The target was a type 1 fimbrial protein from Hafnia alvei. Its binding site was a groove between β-strands, lined with hydrophobic side chains and bordered by charged ones.

Target sequence: MNGSILDTACAISIDSQNQTIEMAAVPMSNIERDGVGPEQLFTIQLINCTLTPVTLGRPDWSHFQMTFTGATANDGELFSVVGDAQGLGLSIVDNWGNRVIPGQPMVAQPLHAGNIRLNYRLRLEANHQHLKPGDYQSVIRFNMDYY

The starting design was a 94-residue minibinder: SPKARASSGENGEDGNTGEGEILIFINHDEDEDPEFLKKFAYYEAKVLYYAGLPATDENDRMLRYYERQFQALLRKNRLERRRKRKERERLERQ

Co-folded model of the target and the binder:
């Protein structure tokens, strides 16, 4: 260990760092009709946020920026799923309606001290292939940058 | 006290990082149990209600409680639907 100190504006809560999300089921005919399936709220909690960096001489933290990454489908528009089923992918939308582009940082948000709750909606979407019932799963990773 | 990442490496990169991982389970089938739909509507409404409130300690505690209840309901439903599908497939194979 080189003994260096990381200077970050917030911690990410333990419950947020590793989440398991069960998606709601809906009839496949609804997804075929609408092109979308259920939405599932999830949150990421930033805790103990401070604007004053530990590192002397560094400017105060002012913004944060979220990036979601994972395997993709539909020309990078959706997160892919794996398993028995076909015809579906996942999207994520933030609380203001901004759609996540996998691997691309989202718009930076202003930071404030204390705790910050980030609300997202995970959405199941048809990906223009024949829908097939079954079990499937996905892994989506995220990272925060502070400025 | 210092906050070092567990891995060796890139101190001072872009000034910070925070990371996490989301594992998502999906089950999709044609049939839904009416009792499940009733409970679904109840817990979904509770989760949405508390997610819309200011992020106080009390509101976050209530949100986490209802999120856990909702997730437990959804997990139970997924496992039951999987079980029914496997039985159906077994009967078709004889």
């Amino acid at each position: 260990m080189n003994g260096s100190i990381l200077d970050t504006a917030c911690a990410i809560s333990i419950d947020s760092q590793n989440q398991t999300i069960e998606m709601a089921a809906v009839p496949m005919s609804n997804i075929e009709r609408d092109g979308v399936g259920p939405e599932q709220l999830f949150t990421i909690q930033l805790i103990n946020c401070t604007l004053t960096p530990v590192t002397l001489g560094r400017p105060d933290w002012s913004h944060f920026q979220m990036t979601f990454t994972g395997a993709t489908a539909n020309d990078g528009e959706l997160f892919s799923v794996v398993g028995d089923a076909q015809g579906l992918g996942l999207s994520i939308v933030d609380n203001w309606g901004n759609r996540v582009i996998p691997g691309q940082p989202m718009v930076a948000q202003p930071l404030h001290a204390g705790n910050i709750r980030l609300n997202y909606r995970l959405r199941l979407e048809a990906n223009h292939q024949h829908l097939k019932p079954g079990d499937y799963q996905s892994v989506i990773r995220f990272n925060m940058d502070y400025y | 006290s210092p906050k070092a990442r567990a891995s060796s490496g890139e101190n001072g990169e872009d000034g910070n990082t925070g990371e996490g991982e989301i594992l998502i389970f999906i089950n999709h089938d044609e049939d839904e149990d009416p009792e499940f739909l009733k409970k679904f509507a109840y817990y979904e409404a509770k989760v949405l209600y508390y997610a819309g409130l200011p992020a106080t300690d009390e509101n976050d505690r209530m949100l986490r409680y209802y999120e856990r209840q909702f997730q437990a309901l959804l997990r139970k439903n997924r496992l039951e639907r999987r079980r029914k599908r496997k039985e159906r497939e077994r009967l078709e194979r004889q």

The binder laid a strand in the groove, pairing with the target's backbone around Gln17 to Met23 on one side and Gly134 to Met144 on the other. Its helices rested against the neighbouring surface. All structures and binding outcomes here were computed, and none was checked by experiment.

## Step 1: Thr17

Under p.Thr17Glu, predicted binding to the target was essentially unaffected. Thr17, at the start of the binder's strand, had no stable target contact, and glutamate only grazed target Ala11 and Ile12. The starting design remained the running best.

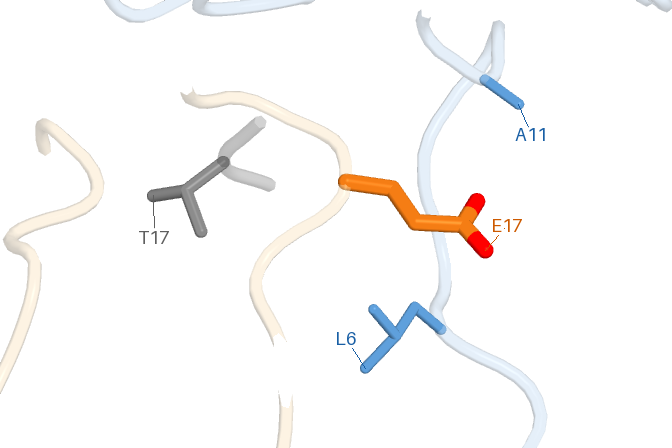
The p.Thr17Glu edit near target Leu6 and Ala11, with the old side chain in gray, the new one in orange and target residues in blue. The close-ups each come from a single predicted structure, whose polar contacts are dashed; some don't hold up in repeat predictions, and the text doesn't count them.

## Step 2: Ala4

When it came to p.Ala4Val, modelled binding stayed about where it was. Alanine in the binder's N-terminal loop had brushed target Ser4, while the bulkier valine found no lasting partner. The edit was dropped.

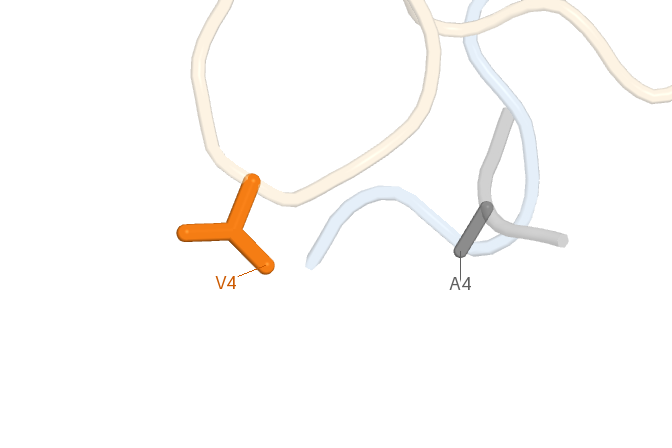
The p.Ala4Val edit, with no target residue close enough to draw.

## Step 3: Glu67 and Leu74

The pair p.Glu67Tyr + p.Leu74Asp was expected to weaken the complex greatly. In the binder's second helix, Glu67 had lightly touched target Leu41 and Thr43, and Leu74 had rested against target Glu22 and Ala24. The variant could not be placed reliably, so its contacts were unknown. Putting an acid in place of leucine beside target Glu22 plausibly cost packing and added repulsion, but the tyrosine may also have contributed. Neither edit was kept.

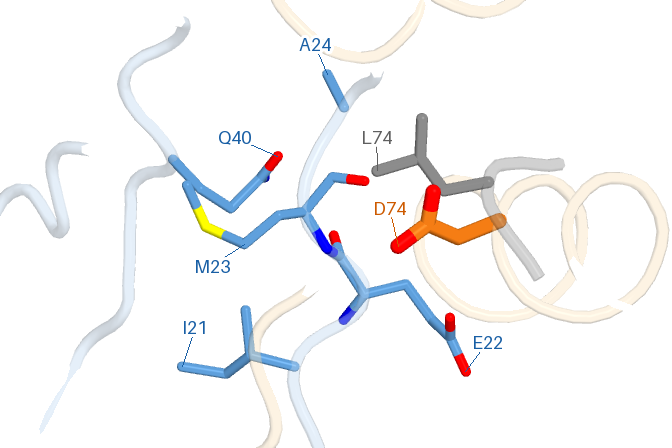
The p.Leu74Asp edit laid onto the earlier pose, with target Ile21, Glu22, Met23, Ala24 and Gln40.

## Step 4: Phe70

Of the running best and the p.Phe70Tyr variant, the better predicted binder was the variant. Phe70 in the binder's second helix had scarcely reached target Gln40, whereas tyrosine packed against it. A ring tipped with a hydroxyl probably suited this polar neighbour better. Binder Thr17 also gained contact with target Leu6, and the variant became the running best.

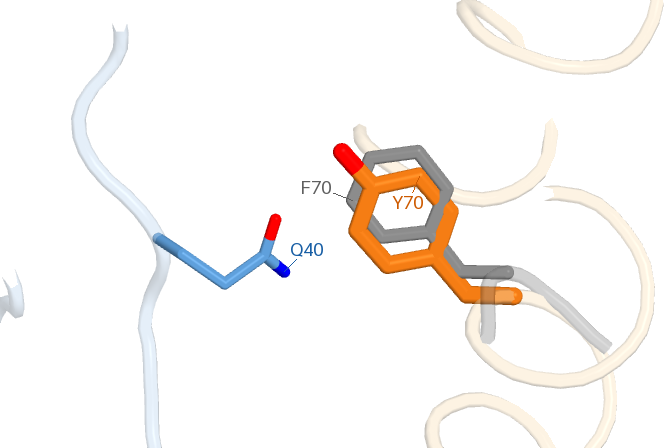
The p.Phe70Tyr edit beside target Gln40.

## Step 5: Arg85

Under p.Arg85Trp, computed binding was far worse. Arg85, late in the binder's second helix, had formed a salt bridge with target Asp135; the uncharged tryptophan held no stable contact. Binder Asn27 also lost its hydrogen bond to that aspartate, and binder Arg68 its salt bridge with target Asp15. The result suggested that a positive charge mattered here, and arginine stayed.

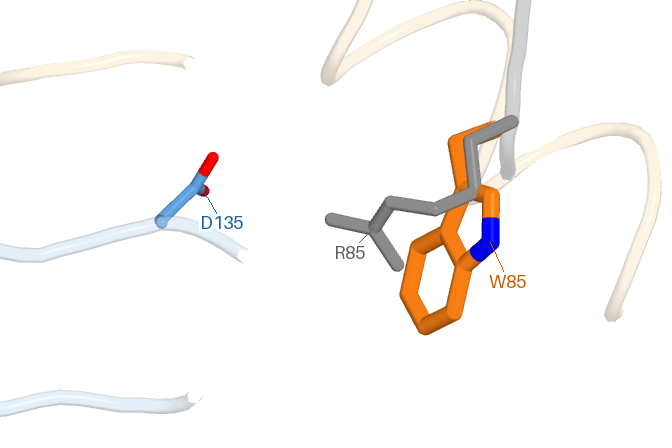
The p.Arg85Trp edit with target Asp135.

## Step 6: Gly20, Glu21 and Ile24

When it came to p.Gly20Ile + p.Glu21Arg + p.Ile24Phe, predicted binding got better. The binder's strand slid along the groove by two residues, a shift that keeps the same side chains facing inward because they alternate along a strand.

Binder Gly20 had offered only a backbone hydrogen bond to target Phe142. Ile20 now packed against target Ile21, Phe42 and Phe142, where binder Ile22 had been. Ile22 moved into the former pocket of Ile24, around target Leu90, Leu122 and Ile140, and the new Phe24 lay among target Met23, Val81, Leu88, Leu124 and Tyr136. At binder position 21, glutamate's salt bridge with target Arg141 gave way to arginine's hydrogen bond with target Gln137.

Filling more of the groove with hydrophobic side chains was a likely explanation, although no single edit could be credited. All three were carried forward.

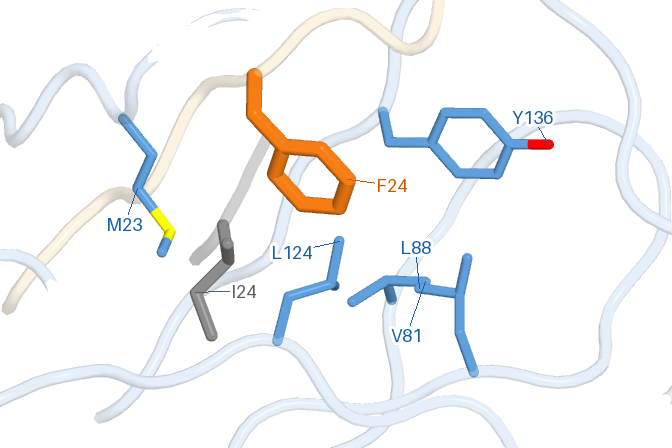
The p.Ile24Phe edit, with the old binder laid onto the new pose, among target Met23, Val81, Leu88, Leu124 and Tyr136.

## Step 7: Ile22 and Phe25

Note that p.Ile22Phe + p.Phe25Asp was expected to strengthen the complex. Binder Phe22 kept isoleucine's contacts with target Leu90, Leu122 and Ile140, and traded packing against Met23 and Ser138 for Ile21 and Phe42. Binder Asp25 kept the backbone hydrogen bond to target Val26 but gave up phenylalanine's contact with target Gly134 and Asp135. The pair may have helped by placing an aromatic ring inside the groove and a polar group outside. Both edits entered the running best.

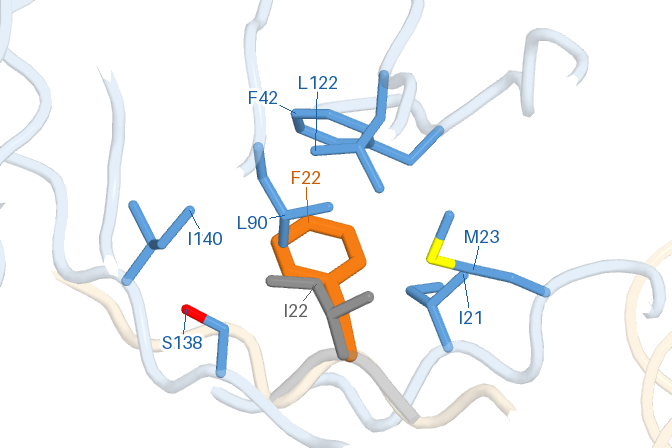
The p.Ile22Phe edit among target Ile21, Met23, Phe42, Leu90, Leu122, Ser138 and Ile140.

## Step 8: Thr17 and Asn27

Between the running best and the p.Thr17Glu + p.Asn27Asp variant, neither was clearly the better predicted binder. Binder Glu17 replaced threonine's packing against target Asn143 with glancing contacts. Binder residue 27 bonded to target Val26 and Met28 through its backbone, which probably explained why either side chain served. The edits were set aside.

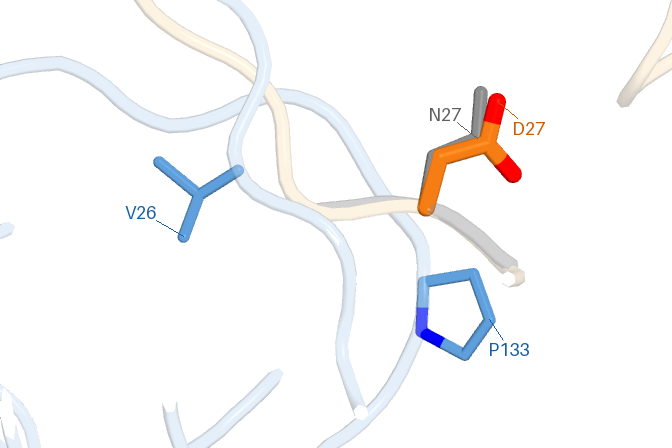
The p.Asn27Asp edit near target Val26 and Pro133.

## Step 9: Ile26, Asn27 and Pro34

Under p.Ile26Val + p.Asn27Asp + p.Pro34Glu, modelled binding was much the same. The shorter Val26 at the end of the binder's strand lost target Leu124 but still met target Met28, Ile31 and Tyr136. Binder Asp27 kept its backbone bonds, and position 34 in the first helix had no stable target contact in either form. The running best was unchanged.

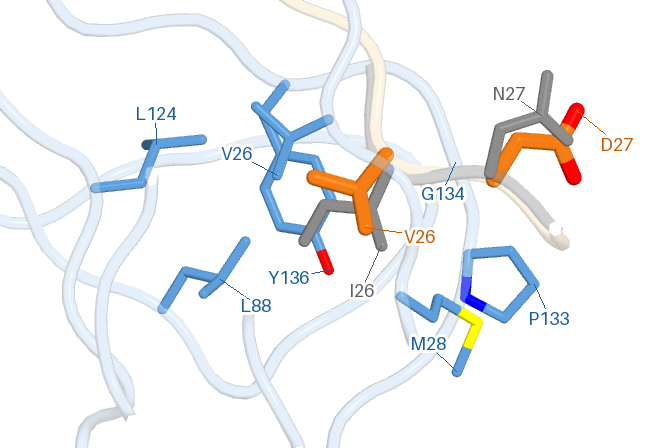
The p.Ile26Val + p.Asn27Asp edits with target residues including Val26, Met28, Leu124 and Tyr136.

## Step 10: Ser7

As for p.Ser7Thr, predicted binding stayed roughly level. Threonine gave the binder's N-terminal loop a contact with target Ser4 that serine had lacked, while binder Phe24 and Ile26 lost some packing in the groove. The edit was not retained.

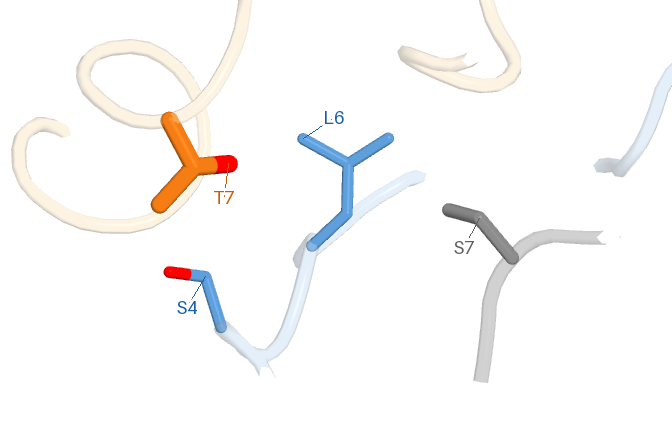
The p.Ser7Thr edit near target Ser4 and Leu6.

## Step 11: Asp29, Leu48 and Arg82

The combination p.Asp29Phe + p.Leu48Met + p.Arg82Val was expected to weaken the complex. In the binder, loop residue Asp29 had hydrogen-bonded to target Ser29, Leu48 in the first helix had packed against target Leu41, and Arg82 in the second had formed a salt bridge with target Asp135. Each replacement made only marginal contact, and neither phenylalanine nor valine could supply the lost polar interactions. Any of these losses could have mattered, and the set was discarded.

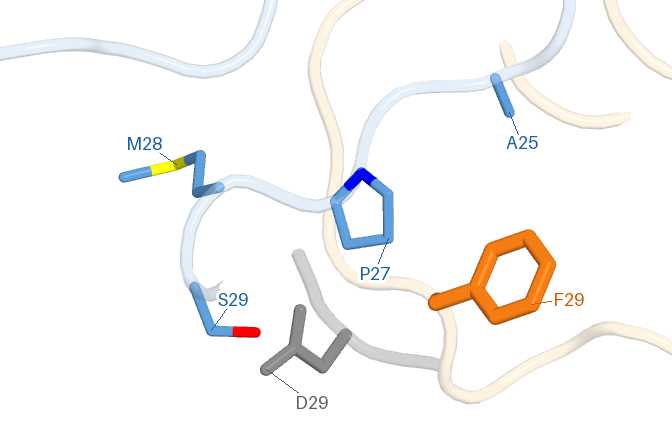
The p.Asp29Phe edit near target Ala25, Pro27, Met28 and Ser29.

## Step 12: Asp14

Of the running best and the p.Asp14Asn variant, neither was predicted to bind appreciably better. Asp14 in the binder's loop had only skimmed target Leu6, and asparagine had no persistent contact, so the charge seemed unimportant. Aspartate stayed.

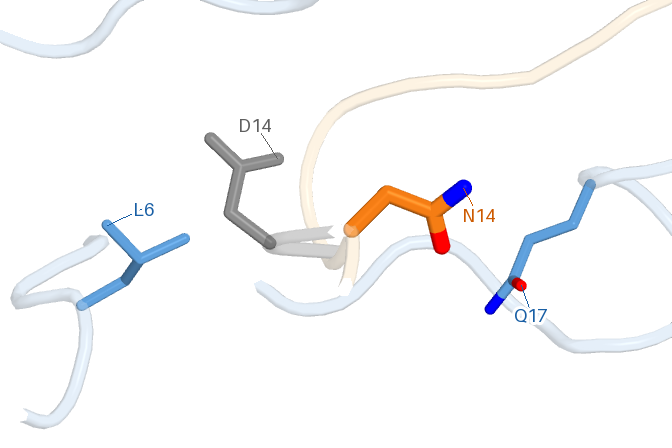
The p.Asp14Asn edit near target Leu6 and Gln17.

## Step 13: Ile20, Ile26 and Arg85

Under p.Ile20Leu + p.Ile26Tyr + p.Arg85Glu, predicted binding was worse. Binder Leu20 remained in its pocket, exchanging target Ile21 for Phe68. The larger Tyr26 reached target Leu88, Lys132 and Pro133, but lost Ile31, Leu124 and the backbone bond to Gly134. Binder Glu85 lost arginine's salt bridge with target Asp135, as tryptophan had in step 5. Charge reversal was therefore a reasonable suspect, though its effect was not isolated. None of the edits was kept.

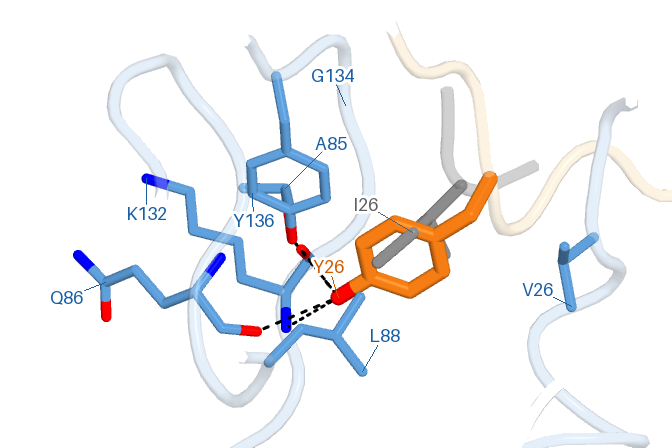
The p.Ile26Tyr edit with target residues including Leu88, Lys132, Gly134 and Tyr136.

## Step 14: Arg21

When it came to p.Arg21Val, computed binding stayed about where it was. Valine lost the hydrogen bond to target Gln137 and the packing against Val139, but preserved backbone pairing with target Gln19 and Ile21. This outward-facing strand position apparently contributed mainly through its backbone. The running best kept arginine.

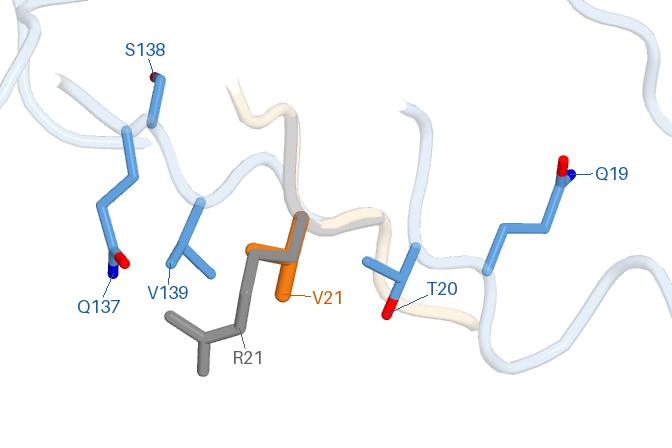
The p.Arg21Val edit with target Gln19, Thr20, Gln137, Ser138 and Val139.

## Step 15: His28 and Asp60

Note that p.His28Asn + p.Asp60Gln was expected to weaken the complex. Binder loop residue 28 rested against target Pro133 in both forms. In the second helix, however, neutral Gln60 could not maintain aspartate's salt bridge with target Arg117, and binder Ala55 and Leu63 also lost contact with that arginine. The acid may have held it in place for these neighbours. Both edits were dropped.

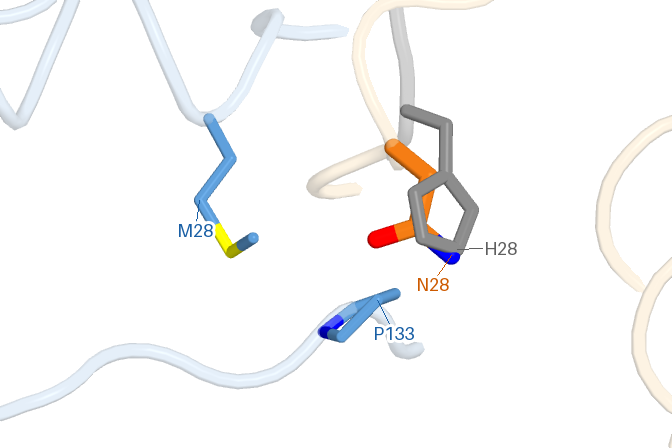
The p.His28Asn edit near target Met28 and Pro133.

## Step 16: Arg5, Leu48 and Ala51

Of the running best and the p.Arg5Met + p.Leu48Asn + p.Ala51Leu variant, the better predicted binder was the running best. Binder position 5 lost only faint contacts. In the binder's first helix, polar Asn48 hardly reached target Leu41, against which leucine had packed. Binder Leu51 now met that residue but lacked alanine's backbone hydrogen bonds to target Arg117 and Asn119, perhaps because its bulk displaced the backbone. The edits, whose effects could not be separated, were discarded.

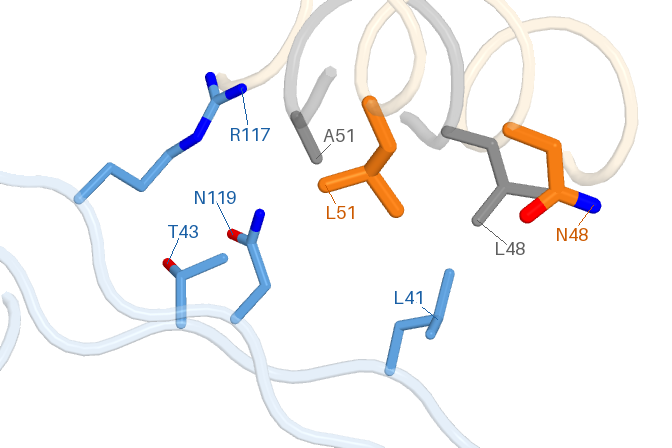
The p.Leu48Asn + p.Ala51Leu edits with target Leu41, Thr43, Arg117 and Asn119.

## Step 17: Ala4, Arg5 and Glu10

Under p.Ala4Ile + p.Arg5Ala + p.Glu10His, modelled binding was essentially unaffected. Binder positions 4 and 5 lost their slight contacts with the target's N-terminus, and binder His10, where glutamate had held no contact, merely brushed target Leu6. This loop again appeared to contribute little, and the edits were left out.

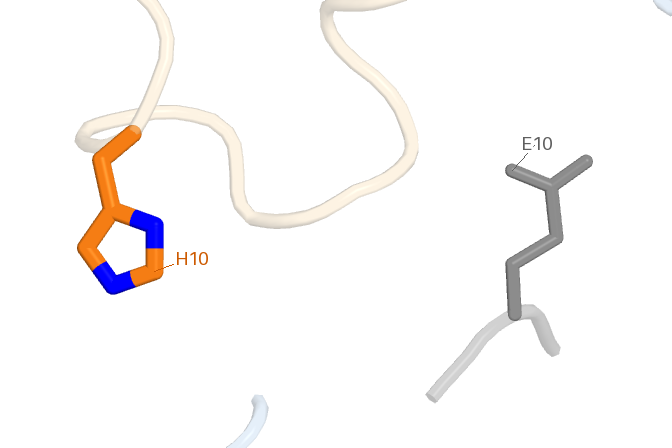
The p.Glu10His edit, with no target residue near enough to show.

## What the target wanted

The best design overall came from step 7 and was predicted to bind far better than the start, with a confidently modelled interface. It carried p.Gly20Ile + p.Glu21Arg + p.Ile22Phe + p.Ile24Phe + p.Phe25Asp + p.Phe70Tyr.

Final sequence: SPKARASSGENGEDGNTGEIRFLFDINHDEDEDPEFLKKFAYYEAKVLYYAGLPATDENDRMLRYYERQYQALLRKNRLERRRKRKERERLERQ

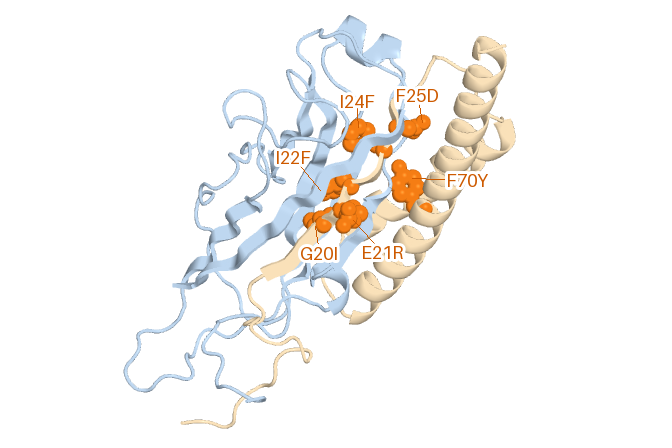
The final complex, with the target in pale blue, the binder in pale orange and side chains that differ from the start as orange spheres.

The predictions favored a binder strand hydrogen-bonded to both edges of the groove, with hydrophobic side chains pointing inward: isoleucine at 20, phenylalanine at 22 and 24, and isoleucine or valine at 26. Binder positions 21 and 27, which paired through the backbone, tolerated the replacements tried, as did much of the N-terminal loop.

Around the groove, they favored complementary charges: binder Arg85, and probably Arg82, against target Asp135, and probably binder Asp60 against target Arg117. Tyrosine at binder position 70 helped when introduced, although its packing against target Gln40 did not persist in the final model. Evidence from combined edits also supported keeping leucine at binder positions 48 and 74 and a small residue at 51.

The clearest thing to avoid was losing the positive charge at binder position 85. More tentatively, the predictions disfavored an acid at 74 beside target Glu22, a bulky ring at 26, and nonpolar replacements for side chains that made polar bonds at the rim.